The binder, a nanobody, covers a patch of the addiction module toxin RelE from the Microgenomates group, where an N-terminal strand lies alongside helices. All structures and binding effects here are inferred by computation, not observed.

Target: MYKIVYYENDHGDVPVSDFLDKQNSKVQTKIIKHVSLLAKEGRNLRRPYADYLRDGMYELRVKFSPNEYRMLYFFFQRTDIVITHGFVKKTDQVPESEVLKALKYKLDYERRNKNEQRLLQK

Starting binder: EVQLVESGGGLVQPGGSLRLSCAASGFNFIIYSMSWVRQAPGKGLEWVSYISFNGDTTNYADSVKGRFTISRDNSKNTLYLQMNSLRAEDTASYYCARYSSSGKTLDVWGQGTLVTVSS

In silico complex, binder last:
């Protein structure tokens, strides 16, 4: 089982939290159920729930009519899944701008956390 | 506005039980991992238990394993600690605390609730 980490920039902003705050409780609950499945399945999670994008970035897919939601994520230090942000998908393809945003967050996270000790479980 | 409020502490005899509650408000409870931490009179902080955001992973300090059970109800934004087979050494103020989004530090704390185990 993987540990879920939500990306946080150096100003303390948490894009996943900001995104979830804009969604009603039913959407939030469904997104968290999919995040829980991701934590359990890790690299084994495949279509229709997840897919690989590029450069180590993956998408988690959540459908709640009438909207489709995406959470972009990557793997870190074999134990962690880092979720960079979420968005409402307006078309069937993930916009290049969202992938580039996620890659920017991934680079920032990796730079700041490269040599950190094991996370406190206690 | 971000707030954690503990309740359920009190005086109990050795061997007794208590259930602590921690009500969360002002933040998205469902994405955060949580811990209980305690402080005996005149002592430092001692980590007690951990629970992941969805409740699927739990961990306990050796001193409480088998006696304490952490749980959460995400529909009620509430964290719980069931304490059984209480001992005098469990006497402490009990705090619920929220992990940061990175999971590395505890960044929001409640005011604590006192548990006294005494004959």
């Amino acid at each position: 089982m993987y540990k879920i980490v939500y990306y946080e920039n150096d100003h303390g902003d948490v894009p996943v939290s900001d995104f979830l705050d804009k969604q009603n409780s039913k959407v939030q609950t469904k997104i968290i159920k999919h995040v829980s499945l991701l934590a359990k399945e890790g690299r084994n999670l495949r279509r229709p729930y997840a897919d690989y994008l590029r450069d180590g970035m993956y998408e988690l897919r959540v459908k709640f009519s009438p909207n489709e939601y995406r959470m972009l994520y990557f793997f870190f230090q074999r134990t962690d899944i880092v979720i960079t942000h979420g968005f409402v998908k307006k078309t069937d393809q993930v916009p290049e701008s969202e992938v580039l945003k996620a890659l920017k967050y991934k680079l920032d996270y990796e730079r700041r956390n490269k040599n950190e000790q094991r996370l406190l479980q206690k | 506005e971000v707030q954690l409020v503990e309740s359920g502490g009190g005086l109990v005899q050795p061997g007794g039980s208590l259930r602590l509650s921690c009500a969360a408000s002002g933040f998205n409870f469902i994405i955060y991992s949580m811990s209980w931490v305690r402080q005996a009179p005149g002592k430092g902080l001692e980590w007690v238990s951990y629970i992941s955001f969805n409740g699927d992973t739990t961990n306990y300090a050796d001193s409480v394993k088998g006696r304490f059970t952490i749980s959460r109800d995400n529909s009620k934004n509430t964290l719980y600690l069931q304490m059984n087979s209480l001992r005098a050494e469990d006497t402490a103020s009990y705090y619920c605390a929220r992990y940061s989004s990175s999971g590395k530090t505890l960044d929001v704390w409640g005011q604590g609730t006192l548990v006294t185990v005494s004959s």

Numbering runs sequentially along each chain, without an antibody scheme. Each mutant is built on the best design so far, called the template, and compared with it.

Problem. Binder CDR2 asparagine 59, which grazes target Gln121, goes to arginine. Should this mutant be considered a downgrade?

Solution. No, it is predicted to be a lateral move, and the template stands. The binder docks differently, bringing Arg59 near the like charge of target Lys3, which offers no evident benefit.

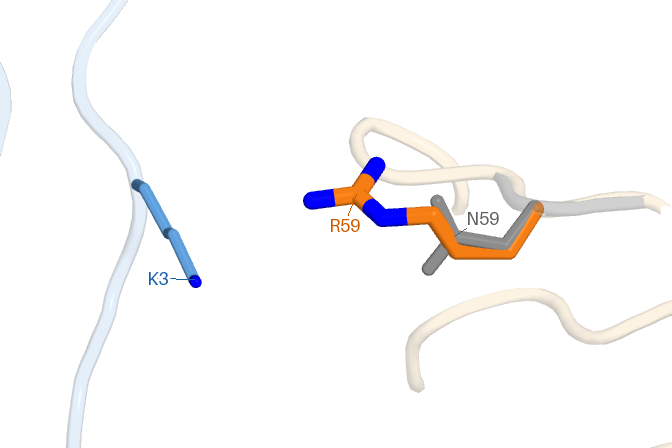
Asparagine 59 to arginine near target Lys3, with the old binder laid onto the new pose; close-ups show old side chains gray, new ones orange and target residues blue. The close-ups each come from a single predicted structure, whose polar contacts are dashed; some don't hold up in repeat predictions, and the text doesn't count them.

Problem. In binder CDR3, tyrosine 99 goes to tryptophan and serine 101 to threonine. Tyr99 brushes target Lys122; Ser101 hydrogen-bonds with Tyr6 and Glu8 and touches Val14. Are these replacements worthwhile?

Solution. Probably: a gain in binding is predicted, and both enter the template. Trp99 rests on target Leu119. Thr101 still bonds to Glu8 and the Tyr6 backbone and now packs against Tyr6 as well as Val14. Its extra methyl may improve the fit, but either replacement could be responsible.

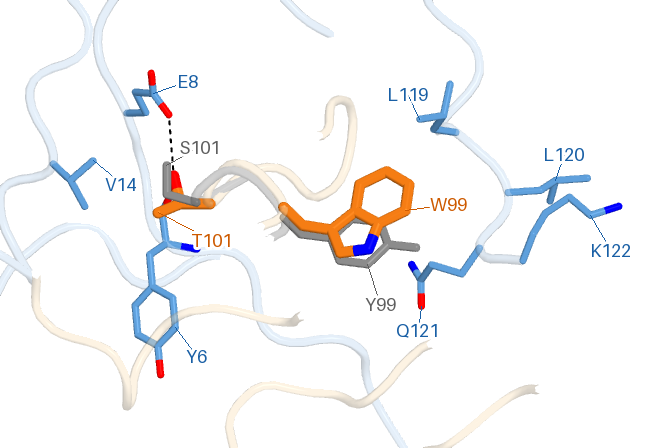
Serine 101 to threonine and tyrosine 99 to tryptophan, with target Tyr6, Glu8, Val14 and Leu119.

Problem. Binder CDR3 serine 100 lightly touches target Glu8. True or false: replacing it with glycine changes binding very little.

Solution. True, as modelled, so the template keeps serine. Gly100 has no lasting target contact, suggesting the hydroxyl contributes little.

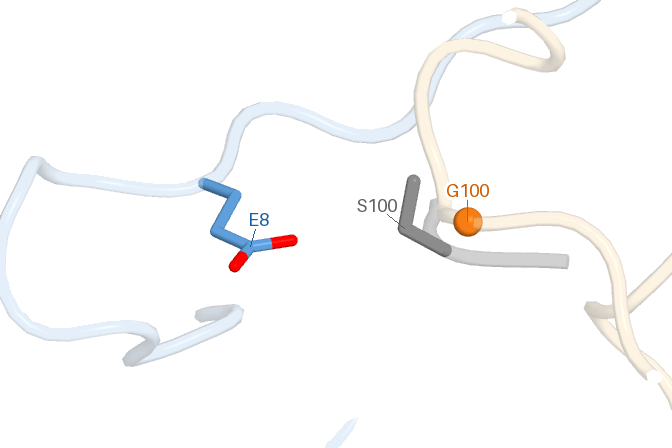
Serine 100 to glycine, with target Glu8.

Problem. Binder CDR1 isoleucine 31, lying against target Tyr6 and Ser17, goes to tryptophan. Does the mutant retain, exceed or fall short of the template's binding?

Solution. It is predicted to fall far short and is dropped. No reliable binding arrangement emerges; the indole is probably too large for this space.

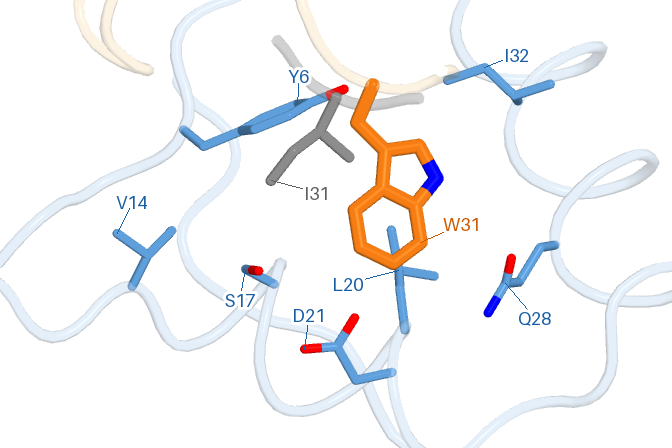
Isoleucine 31 to tryptophan, with target Tyr6, Ser17 and Leu20.

Problem. Binder threonine 101 hydrogen-bonds to target Glu8 and the Tyr6 backbone and nestles against Tyr6 and Val14. Does arginine here weaken or strengthen the association?

Solution. It greatly weakens the predicted association, so threonine stays. The model cannot place the binder with confidence. Although arginine could in principle pair with Glu8, it may not fit so close to the strand.

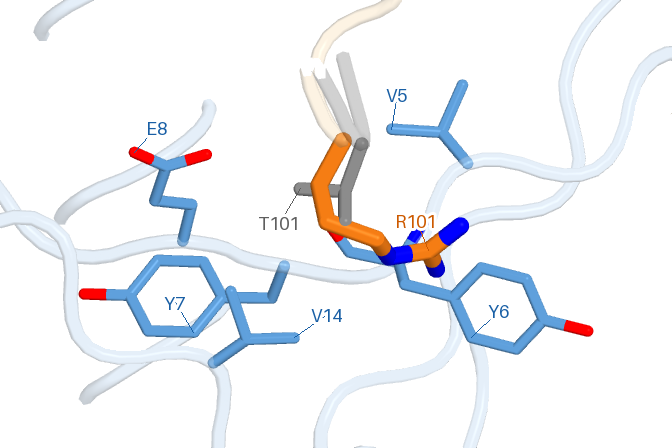
Threonine 101 to arginine, laid onto the earlier pose, with target Tyr6, Glu8 and Val14.

Problem. The same binder threonine 101, beside target Tyr6, Glu8 and Val14, goes to tyrosine. Is harm to binding likely?

Solution. Yes, severe harm is predicted, and the mutant is discarded. Its placement is again uncertain. Tyrosine keeps a hydroxyl but shares arginine's bulk, pointing to size as the limit.

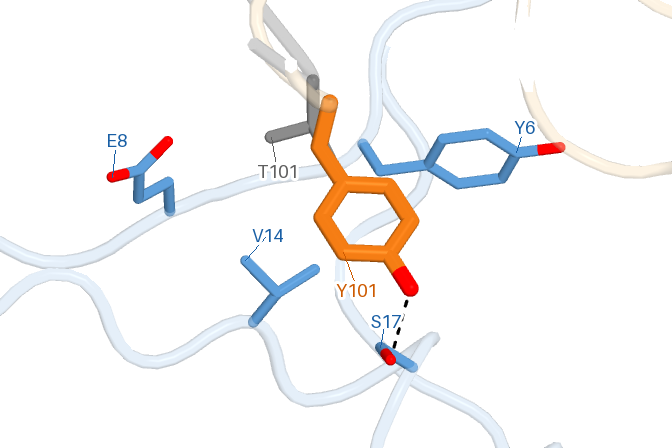
Threonine 101 to tyrosine, with target Tyr6, Glu8 and Val14.

Problem. Binder CDR1 asparagine 28 touches target Leu20 and hydrogen-bonds to Asp21. Is threonine here a downgrade?

Solution. No, it is a predicted upgrade and joins the template. Thr28 keeps both contacts and adds a hydrogen bond and packing with target Ser17. A compact side chain offering both hydroxyl and methyl seems to suit this partly polar helix face.

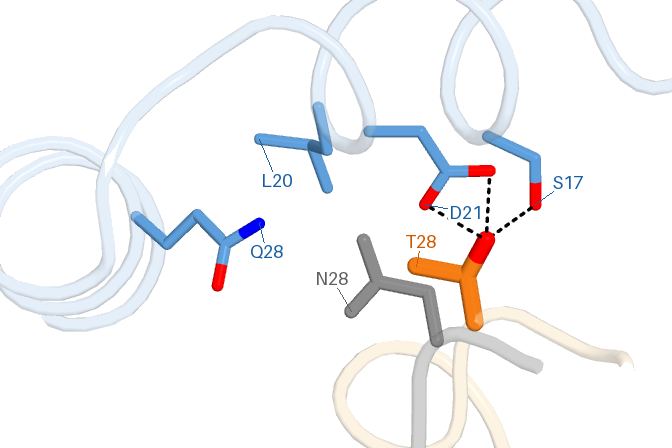
Asparagine 28 to threonine, with target Ser17, Leu20 and Asp21.

Problem. Binder CDR2 asparagine 54 hydrogen-bonds to target Ser36. Is changing it to aspartate worthwhile?

Solution. Not for binding here: no change is expected, and the template stands. The similarly shaped Asp54 keeps the bond and packs against Ser36. Binder Asp56 gains a salt bridge with target Lys40, without apparent net benefit.

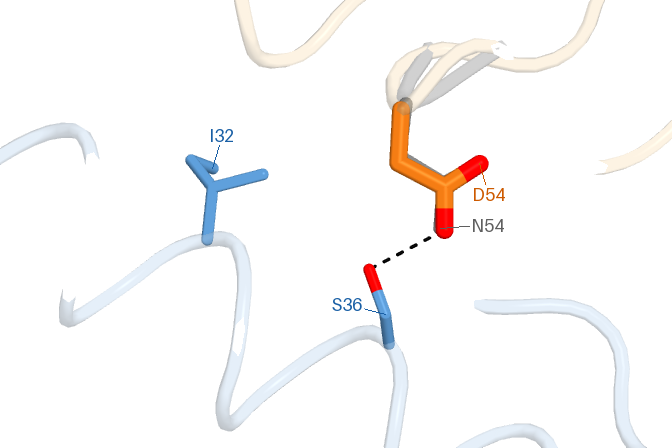
Asparagine 54 to aspartate, with target Ile32 and Ser36.

Problem. Binder asparagine 54, bonded to target Ser36, goes to aspartate, and CDR3 lysine 104 to arginine. Lys104 hydrogen-bonds to target Asn113 and forms a salt bridge with Glu116. True or false: binding changes very little.

Solution. True, by prediction, and neither replacement is kept. Asp54 and Asp56 behave as in the previous mutant. Arg104 preserves lysine's partners, though near the positive target Lys3, so it seems merely to do the same job.

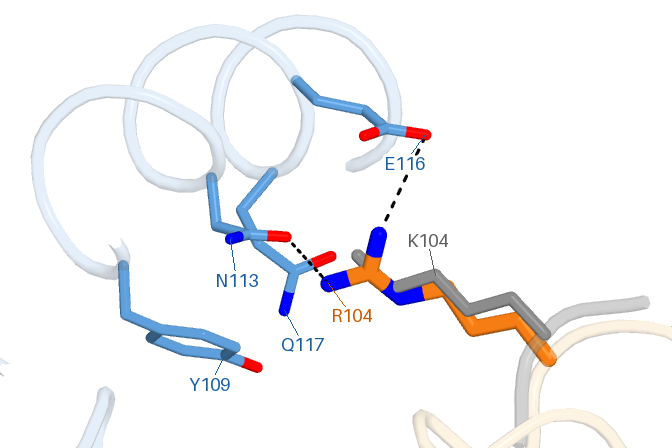
Lysine 104 to arginine, with target Asn113 and Glu116.

Problem. Binder CDR2 glycine 55 goes to leucine, tryptophan 99 back to tyrosine, and lysine 104 to arginine. In this template, Gly55 and Trp99 lack steady target contacts, while Lys104 engages Asn113 and Glu116. Is the template's binding retained, exceeded or not reached?

Solution. The prediction is that it is exceeded, and all three are carried forward. Arg104 changes partners, lying along target Lys3 and forming a salt bridge with Asp80; Leu55 and Tyr99 make no steady contact. Binder Phe53 gains packing with target Tyr6, and Thr101 gains a backbone-to-backbone bond with Tyr6 and packing with Glu8, while Ser102 loses its backbone bond to Lys3. The loops may sit better along the strand, but no single replacement can be credited.

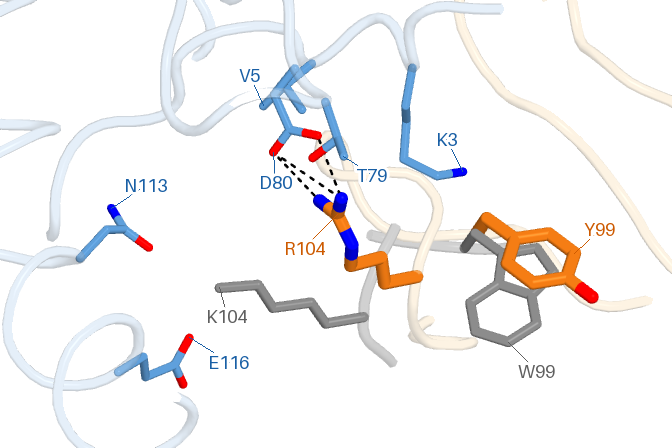
Lysine 104 to arginine and tryptophan 99 to tyrosine, with target Lys3, Asp80, Asn113 and Glu116.

Problem. In binder CDR1, threonine 28 goes to aspartate, isoleucine 30 to threonine and tyrosine 32 to arginine. Thr28 bonds to target Ser17 and Asp21, Ile30 lies against Gln28 and Ile32, and Tyr32 skims Val14 and Ser17. Is the association weakened or strengthened?

Solution. It is predicted to be much weaker, and the template stands. No dependable pose is found. Repulsion from target Asp21 and lost hydrophobic packing are plausible causes that this mutant cannot separate.

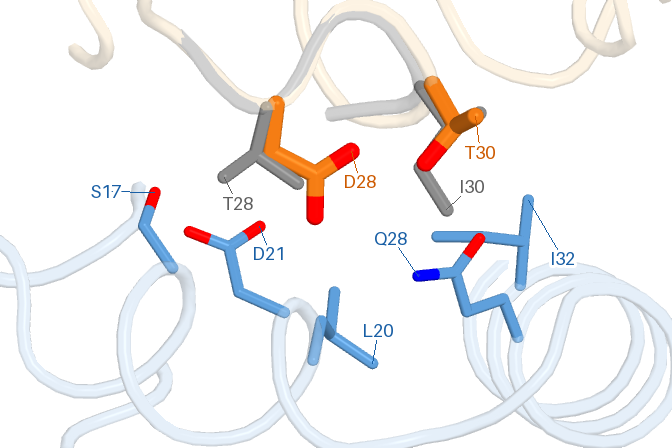
Threonine 28 to aspartate and isoleucine 30 to threonine, laid onto the earlier pose, with target Asp21, Gln28 and Ile32.

Problem. Binder threonine 28, which bonds to target Ser17 and Asp21 and touches Leu20, goes to arginine. Is this likely to harm binding?

Solution. Yes, a large loss is predicted, so threonine stays. Arg28 forms a salt bridge with target Asp21 and packs against Leu20 and Gln28, but gives up Ser17, and binder Ser102 loses contact with target Val5. An exposed ion pair apparently cannot replace threonine's close fit.

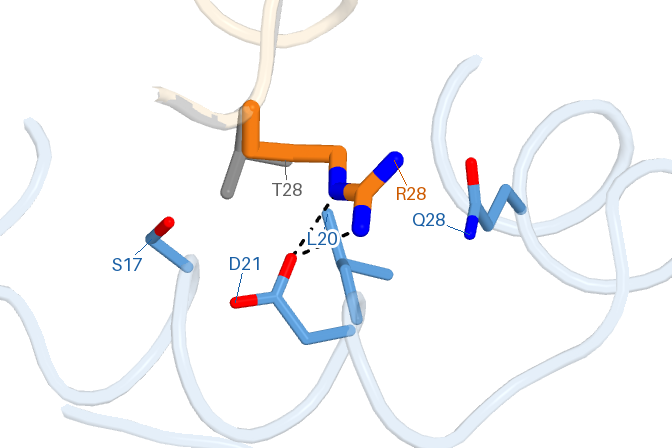
Threonine 28 to arginine, with target Ser17, Leu20, Asp21 and Gln28.

Problem. Binder isoleucine 31 goes to leucine, CDR2 phenylalanine 53 to methionine and CDR3 serine 102 to glutamate. Ile31 touches target Tyr6, Phe53 sits among Ile4, Tyr6, Ile32 and Val35, and Ser102 meets Val5. Is this a downgrade?

Solution. Yes, a steep one by prediction, and it is set aside. The binder finds no convincing position. Losing the aromatic ring or placing charge against target Val5 may matter, though neither is tested alone.

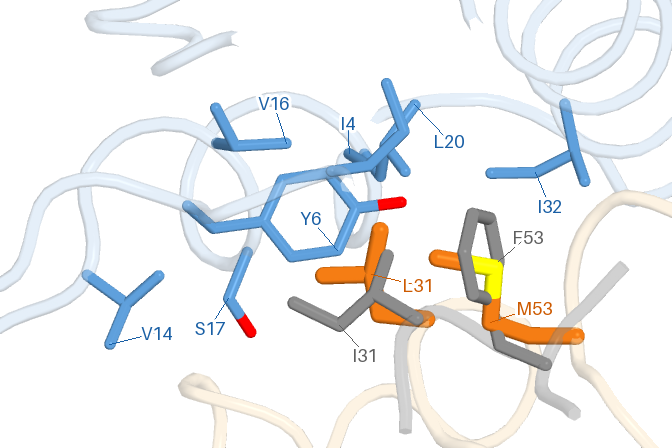
Isoleucine 31 to leucine and phenylalanine 53 to methionine, with target Ile4, Tyr6 and Ile32.

Problem. Binder threonine 28 goes back to asparagine, isoleucine 31 to arginine and serine 102 to threonine. The outgoing residues contact target Ser17, Leu20 and Asp21, then Tyr6, then Val5, respectively. Is the combination worthwhile?

Solution. Probably not: predicted binding falls sharply, and the template stands. The docking is unresolved. Asn28 was tolerated earlier, so suspicion falls more on the long, charged Arg31, without clearing Thr102.

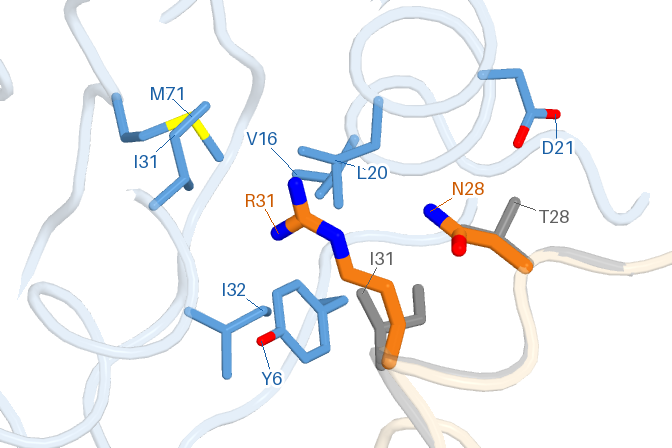
Isoleucine 31 to arginine and threonine 28 to asparagine, laid onto the earlier pose, with target Tyr6, Leu20 and Asp21.

Problem. Binder asparagine 54, which bonds to and packs against target Ser36, goes to aspartate in the current template. True or false: binding changes very little.

Solution. False: computed binding improves, and Asp54 is adopted. It keeps the Ser36 contacts, while binder Asp56 gains packing with target Lys40. Negative charge may suit that neighborhood, but the contacts do not clearly explain why the same replacement was neutral earlier.

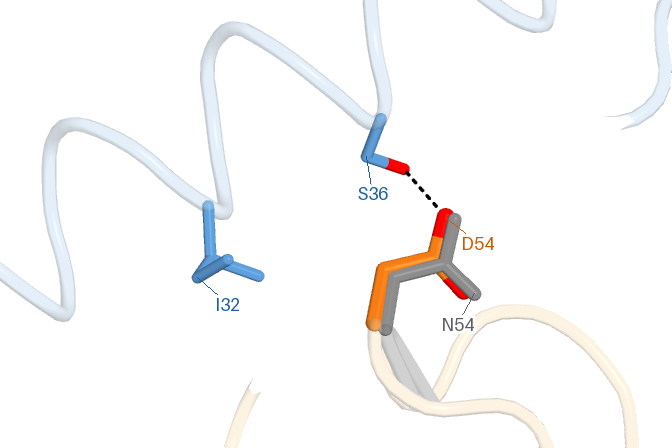
Asparagine 54 to aspartate, with target Ile32 and Ser36.

Problem. Binder isoleucine 31 goes to phenylalanine, threonine 101 to tryptophan and serine 102 to aspartate. Ile31 touches target Tyr6, Thr101 engages Tyr6, Glu8 and Val14, and Ser102 meets Val5. Does the mutant match, exceed or fall short of the template?

Solution. Its predicted binding falls far short, and it is dropped. No trustworthy complex emerges. Crowding would agree with the earlier bulky replacements at binder positions 31 and 101, though Asp102 may also contribute.

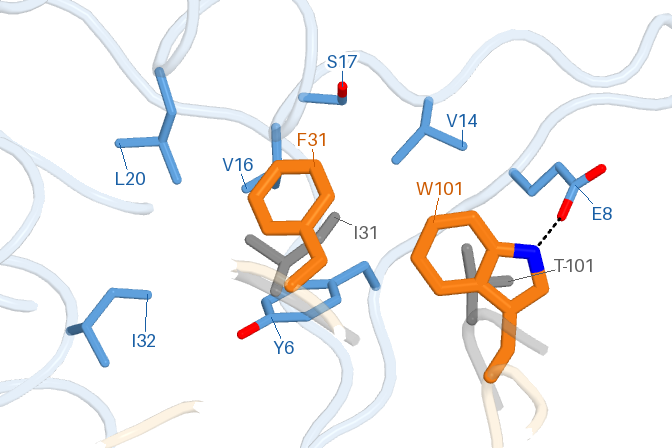
Threonine 101 to tryptophan and isoleucine 31 to phenylalanine, with target Tyr6, Glu8 and Val14.

The best design overall carries Thr28, Asp54, Leu55, Thr101 and Arg104, with Tyr99 restored. Its interface is modelled with confidence, and it is predicted to bind far better than the starting nanobody.

Final binder: EVQLVESGGGLVQPGGSLRLSCAASGFTFIIYSMSWVRQAPGKGLEWVSYISFDLDTTNYADSVKGRFTISRDNSKNTLYLQMNSLRAEDTASYYCARYSTSGRTLDVWGQGTLVTVSS

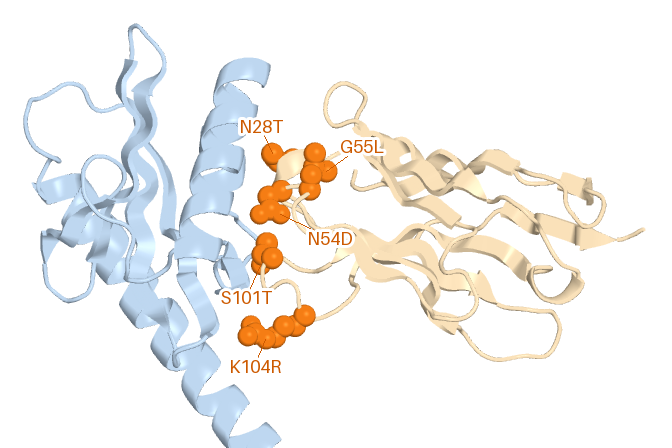
The final complex, target pale blue and binder pale orange, with side chains that differ from the start as orange spheres.

Against this target, the predictions favor compact, hydroxyl-bearing binder residues at two sites: Thr28 against target Ser17, Leu20 and Asp21, and Thr101 against Tyr6, Glu8 and Val14. They favor keeping hydrophobic Ile30, Ile31 and Phe53 over the patch around target Tyr6 and Ile32, with Ser102 and Gly103 close to the strand at Val5 and Lys3. In the final setting they also favor acidic binder residues 54 and 56 facing target Ser36 and Lys40, and Arg104 paired with Asp80, although the value of Asp54 and Arg104 appears to depend on context. They argue against tryptophan at binder position 31, large side chains at 101, and arginine at 28, even when it makes a salt bridge.